Researcher: The target is a bacterial Lrp/AsnC family transcriptional regulator: MSDKIDDIDVRLLEILQKRGRMKRNELAERVGLTTPAVSERMRKMEEKGIIKGYGAVTDARKLHLDMTAFIFVISESSRFYPSIIRQAENEVEIQECHAITGGGSHLLKVRTRNTASLEKLLGRIQSWQGVLSTRTNIVLSSPKETTAVTLAHLKNRQKEDE

The starting design is a 78-residue minibinder: SNVTPEELAQYLAEARGILNRMPARVEELKGIWNRSASSQEKEDAAREIGEIIAEMDAILLKGKDMTVKLRRQIAAAQ

Where do they meet?

Modeller: Binder helix 1 runs past the target's helical residues Thr115, Ala116 and Glu119 and reaches its loops at Asp66, Leu140 and Ser141. Binder helix 2 lies against the target's Leu122 and Gln126 and a strand bearing Thr134, Thr136 and Ile138. All structures and binding outcomes here are computed, not measured. Each variant is compared with the reference, the best design so far.

Researcher: The binder's Ile53 rests against the target's Thr136 and Ile138. Does I53F reduce predicted affinity?

Modeller: No, it leaves it about as is, so isoleucine stays. The ring keeps both contacts and reaches the target's Met67 and Leu118, while binder Lys30 also meets Met67. There seems to be room for a larger hydrophobic group, but no clear reward.

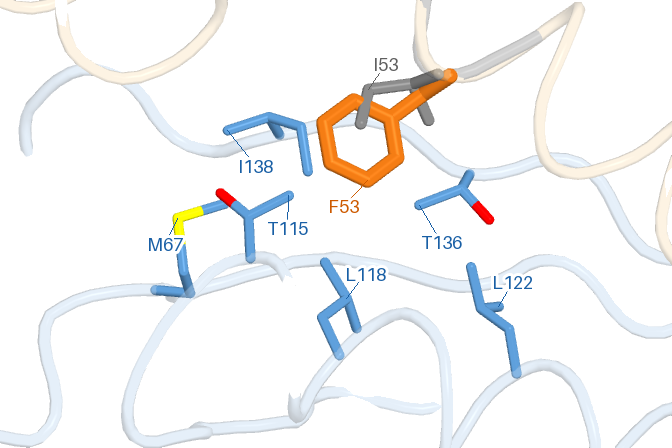
I53F near target Met67, Leu118, Thr136 and Ile138, with the old side chain gray, the new one orange and target residues blue. Dashes in these pictures mark polar contacts in a single prediction; the discussion ignores those that don't recur across predictions.

Researcher: Binder Trp33 covers the target's Leu140 and Ser141. Does W33Y sacrifice binding strength?

Modeller: No, predicted strength is preserved, and the reference is unchanged. Tyrosine loses Ser141 but still lies against Leu140, which suggests that covering the leucine matters more.

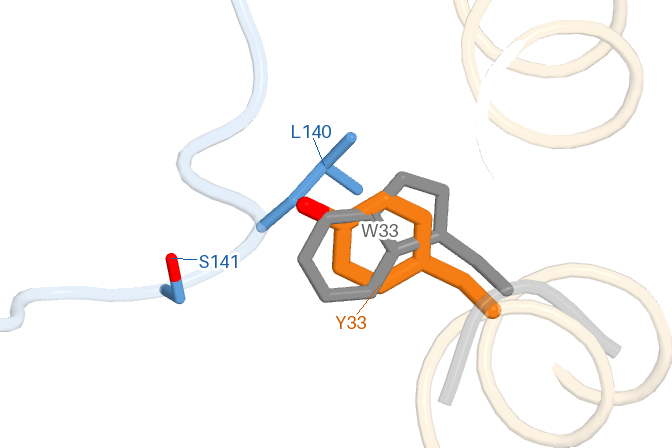
W33Y beside target Leu140 and Ser141.

Researcher: Binder Ile49 touches Ile138 on the target's strand. Is binding lower or higher after I49W?

Modeller: Far lower, by prediction. No reliable bound arrangement emerges. The bulky indole probably cannot fit where two aliphatic side chains met.

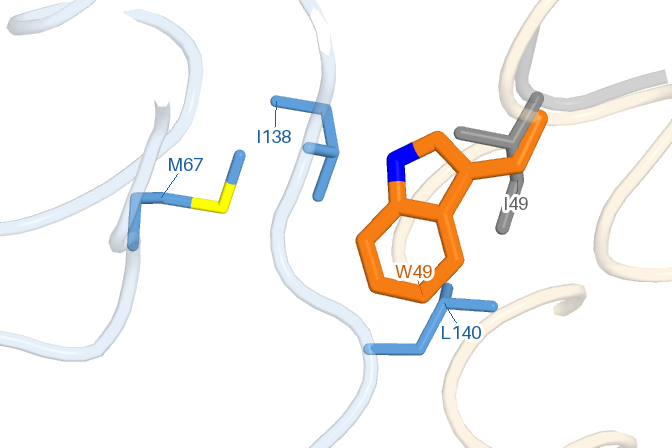
I49W with target Met67, Ile138 and Leu140.

Researcher: Back at binder Trp33, over the target's Leu140 and Ser141, does W33G reduce affinity?

Modeller: Yes, predicted affinity falls sharply, and the binder's placement becomes uncertain. Glycine leaves no side chain to cover the leucine, and its flexibility may also weaken helix 1.

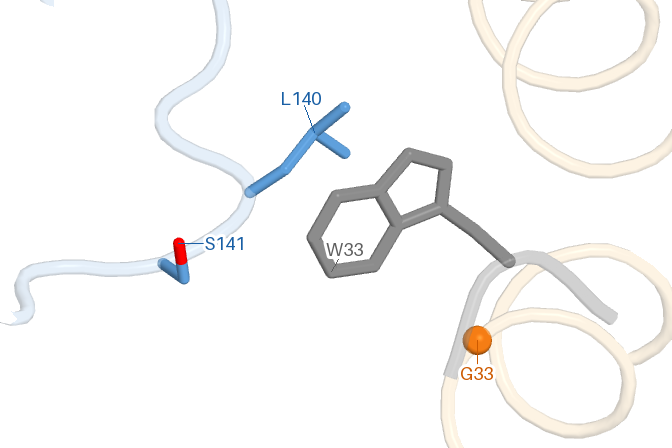
W33G laid onto the reference pose, beside target Leu140 and Ser141.

Researcher: Val26, on binder helix 1, sits against the target's Thr115. Does V26T sacrifice binding strength?

Modeller: Yes, the computed binding is weaker, with no dependable pose. Threonine has nearly valine's shape but swaps a methyl for a hydroxyl, which may be costly to bury without a partner.

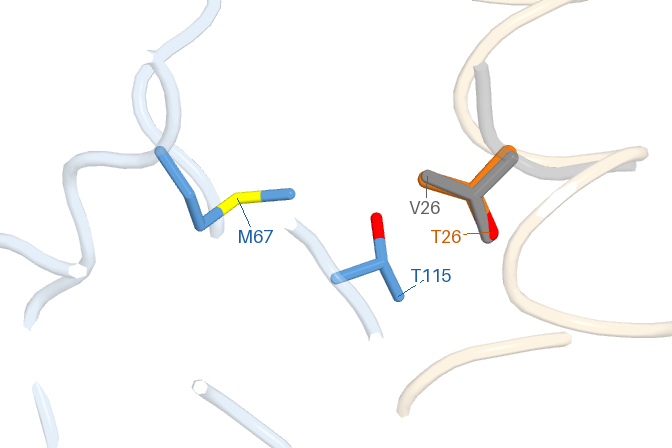
V26T near target Met67 and Thr115.

Researcher: W33M offers the target's Leu140 and Ser141 a flexible hydrophobic chain in place of tryptophan. Is binding lower or higher?

Modeller: Much lower in the prediction, which gives no settled complex. Since tyrosine is tolerated while methionine and glycine are not, the position appears to need a broad, rigid aromatic face.

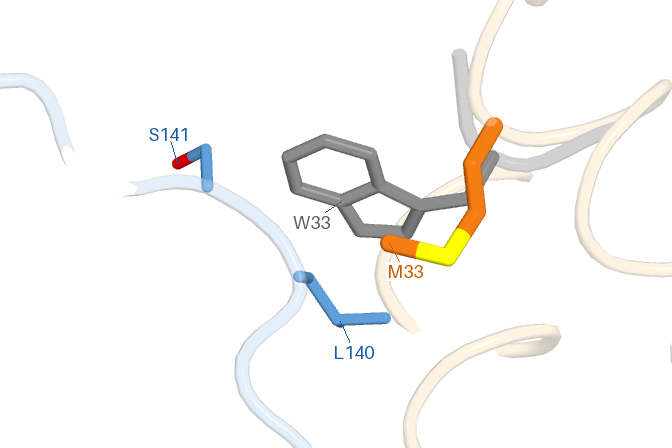
W33M superimposed on the reference pose, with target Leu140 and Ser141.

Researcher: Binder Lys64 leans on the target's Gln126 and hydrogen-bonds to the backbone of Gln126 and Val131. Does K64L reduce affinity?

Modeller: Yes, the predicted loss is large, and the binder cannot be placed reliably. Leucine's side chain donates no hydrogen bonds, so those backbone carbonyls would presumably lose their partner.

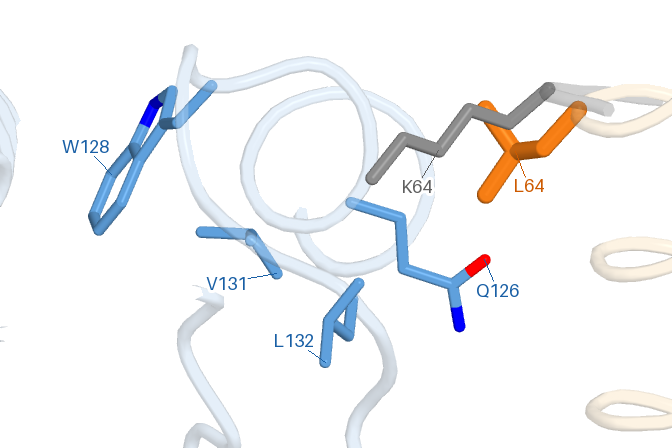
K64L laid onto the reference pose, near target Gln126, Trp128, Val131 and Leu132.

Researcher: K64F puts a ring where that lysine bonds to the target's backbone. Does it sacrifice binding strength?

Modeller: Yes, much of the predicted strength goes, and no convincing pose remains. A larger hydrophobic surface apparently cannot replace polar bonds here.

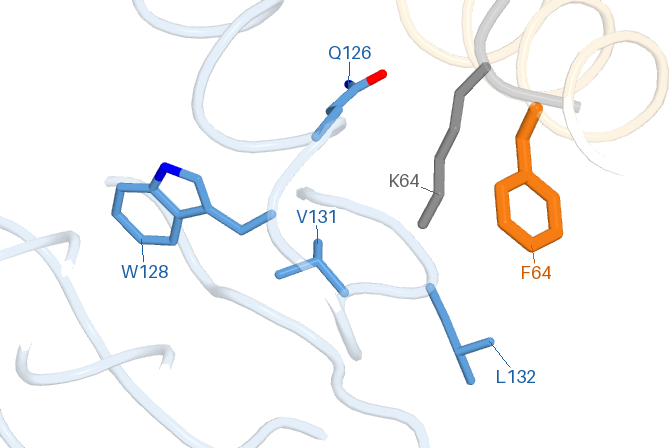
K64F overlaid on the reference pose, among target Gln126, Trp128, Val131 and Leu132.

Researcher: Is binding lower or higher after V26E, at the binder valine touching the target's Thr115?

Modeller: Far lower, as modelled, with the bound geometry unresolved. Taken with threonine, this suggests a sheltered nonpolar spot, where a hydroxyl is costly and a longer, charged group costlier still.

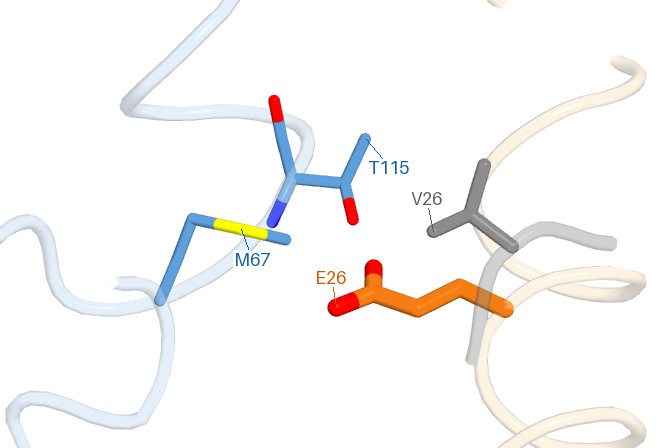
V26E placed on the reference pose, by target Met67 and Thr115.

Researcher: Binder Lys64 still bonds to the backbone of the target's Gln126 and Val131. Does K64R reduce affinity?

Modeller: No, it raises predicted affinity, and this variant becomes the reference. Arginine keeps both backbone partners and adds the backbone of the target's Leu132, while binder Leu61 settles against Gln126. The guanidinium spreads its hydrogen-bond donors over a wide, flat edge, which probably suits a cluster of carbonyls better than lysine's single amino group.

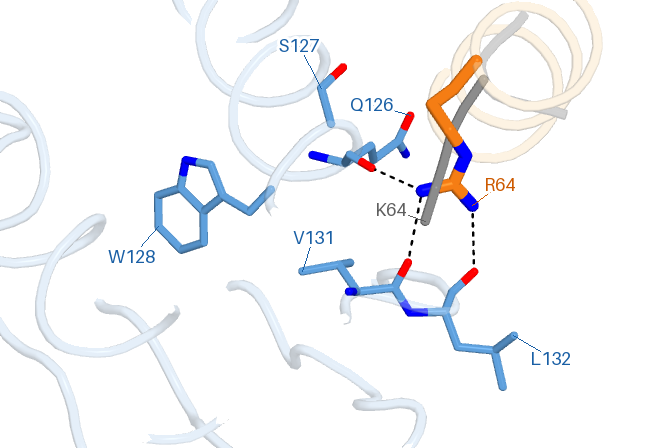
K64R with target Gln126, Val131 and Leu132.

Researcher: Binder Leu60 lies against Glu119 and Leu122 on the target's helix. Does L60R sacrifice binding strength?

Modeller: Yes, heavily, according to the prediction, and no trustworthy pose results. A nearby glutamate might seem to invite arginine, but the mutation likely pushes a charge into hydrophobic packing around Leu122.

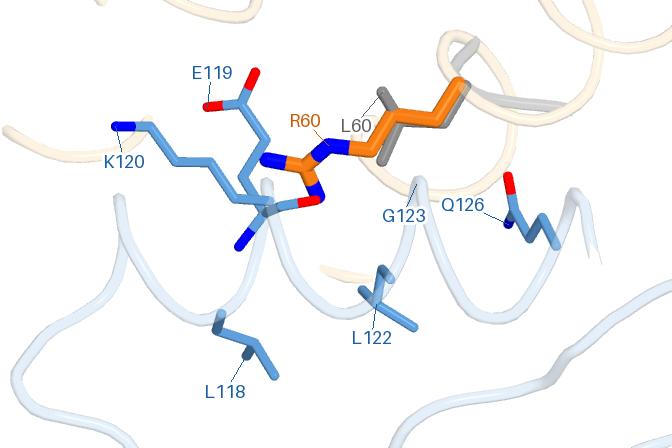
L60R laid onto the reference pose, facing target Glu119, Leu122 and Gly123.

Researcher: In this reference, binder Met22 touches the target's Thr115 and Glu119. Is binding lower or higher after M22Y?

Modeller: Neither; it is predicted to be essentially the same, and methionine stays. Tyrosine makes no lasting contact with the target, so the methionine's contacts probably contribute little.

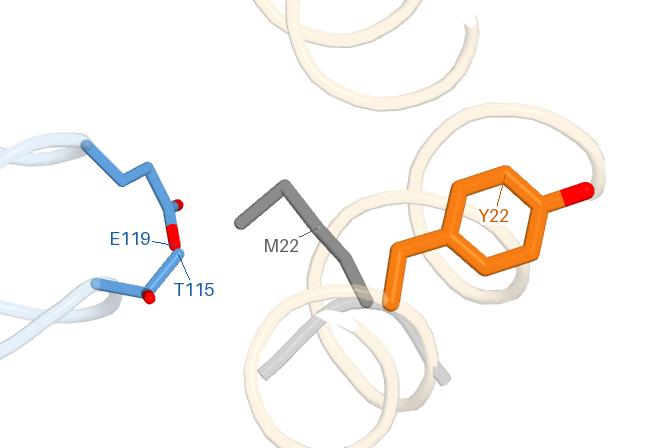
M22Y near target Thr115 and Glu119.

Researcher: Binder Pro23, within helix 1, only grazes the target's Thr115 in this reference. Does P23A reduce affinity?

Modeller: No, it raises computed affinity greatly, and P23A joins K64R in the reference. Alanine fits against the target's Thr115 and Ala116. Binder Arg16 gains a salt bridge to target Glu119, and binder Glu27 presses against Thr115 and bonds to its backbone. Meanwhile, binder Met22 loses target Thr115, and binder Met56 loses target Leu118. Proline lacks the amide hydrogen that helical bonding needs, so alanine plausibly lets helix 1 adopt a more regular shape and seat better.

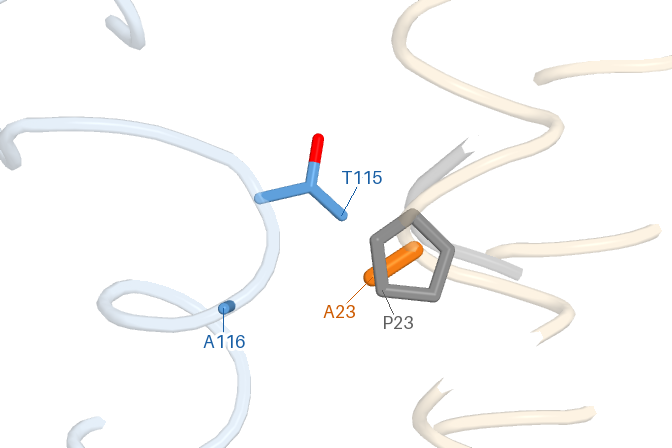
P23A beside target Thr115 and Ala116.

Researcher: Met56, on binder helix 2, now rests on the target's Glu119. Does M56Y sacrifice binding strength?

Modeller: Yes, expected strength drops steeply, leaving no reliable complex. That modest contact does not explain so large a loss, though a rigid ring may not fit a space that methionine can bend into.

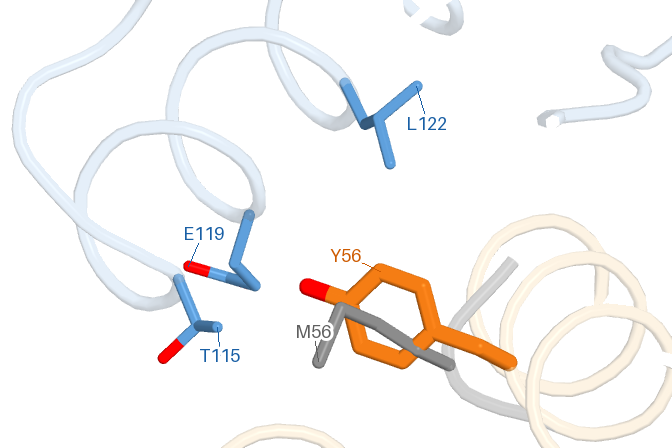
M56Y with target Thr115, Glu119 and Leu122.

Researcher: Binder Leu19 also touches the target's Glu119. Is binding lower or higher after L19F?

Modeller: Neither; predicted binding is about level, so leucine is kept. Phenylalanine still meets Glu119. Binder Glu27 loses its packing and backbone bond with target Thr115, and binder Lys30 parts from target Met67. The contacts do not show why those losses cost so little.

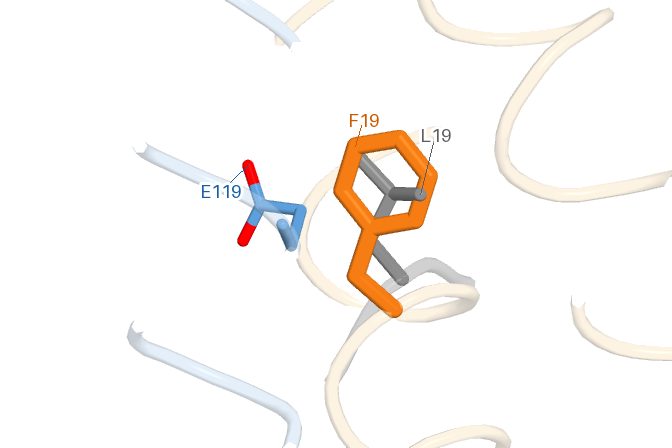
L19F beside target Glu119.

Researcher: Binder Asp57 hydrogen-bonds to the target's Gln126, Thr134 and Thr136, and its own backbone also bonds to Gln126. Does D57E reduce affinity?

Modeller: No, predicted affinity rises, and the mutation enters the reference. Glutamate gives up the side-chain bond to Gln126 but keeps the others. It also lies along the target's Thr134, Arg135 and Thr136 and bonds to the backbone of the latter two. The extra methylene probably carries the same charge closer to the strand's backbone amides.

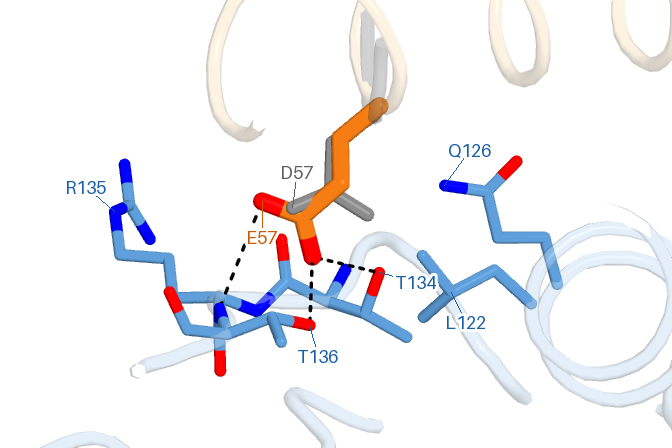
D57E with target Gln126, Thr134, Arg135 and Thr136.

Researcher: Which design comes out best overall?

Modeller: The one carrying P23A/D57E/K64R. It is predicted to bind far better than the starting design, with a confidently modelled interface. Its sequence is: SNVTPEELAQYLAEARGILNRMAARVEELKGIWNRSASSQEKEDAAREIGEIIAEMEAILLKGRDMTVKLRRQIAAAQ

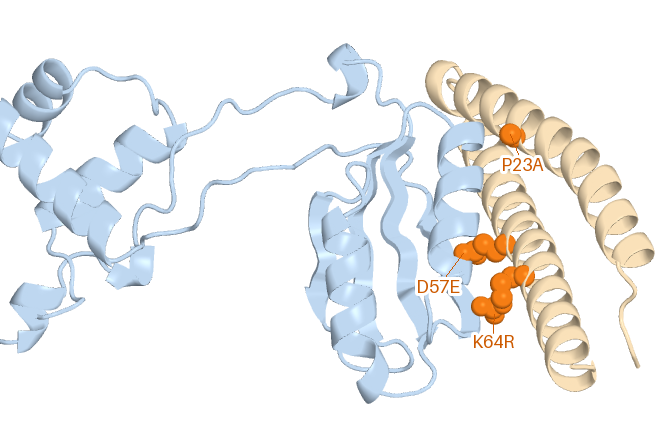
The final complex, with the target pale blue, the binder pale orange and the P23A/D57E/K64R side chains as orange spheres.

Researcher: What does this target want from a binder?

Modeller: The predictions favor polar side chains on helix 2 that reach the target's backbone: glutamate at binder position 57 for the strand, and arginine at 64 for the carbonyls of Gln126, Val131 and Leu132. Alongside them, they favor keeping the binder's nonpolar Ile49, Met56 and Leu60. On helix 1, they favor alanine at 23 and valine at 26 against target Thr115, and an aromatic ring at 33 over target Leu140.

Binder positions 19, 22 and 53 accept the aromatic replacements with no clear gain. The predictions argue against proline at 23, polar groups at 26, losing the ring at 33, bulky rings at 49 or 56, arginine at 60 and hydrophobic side chains at 64.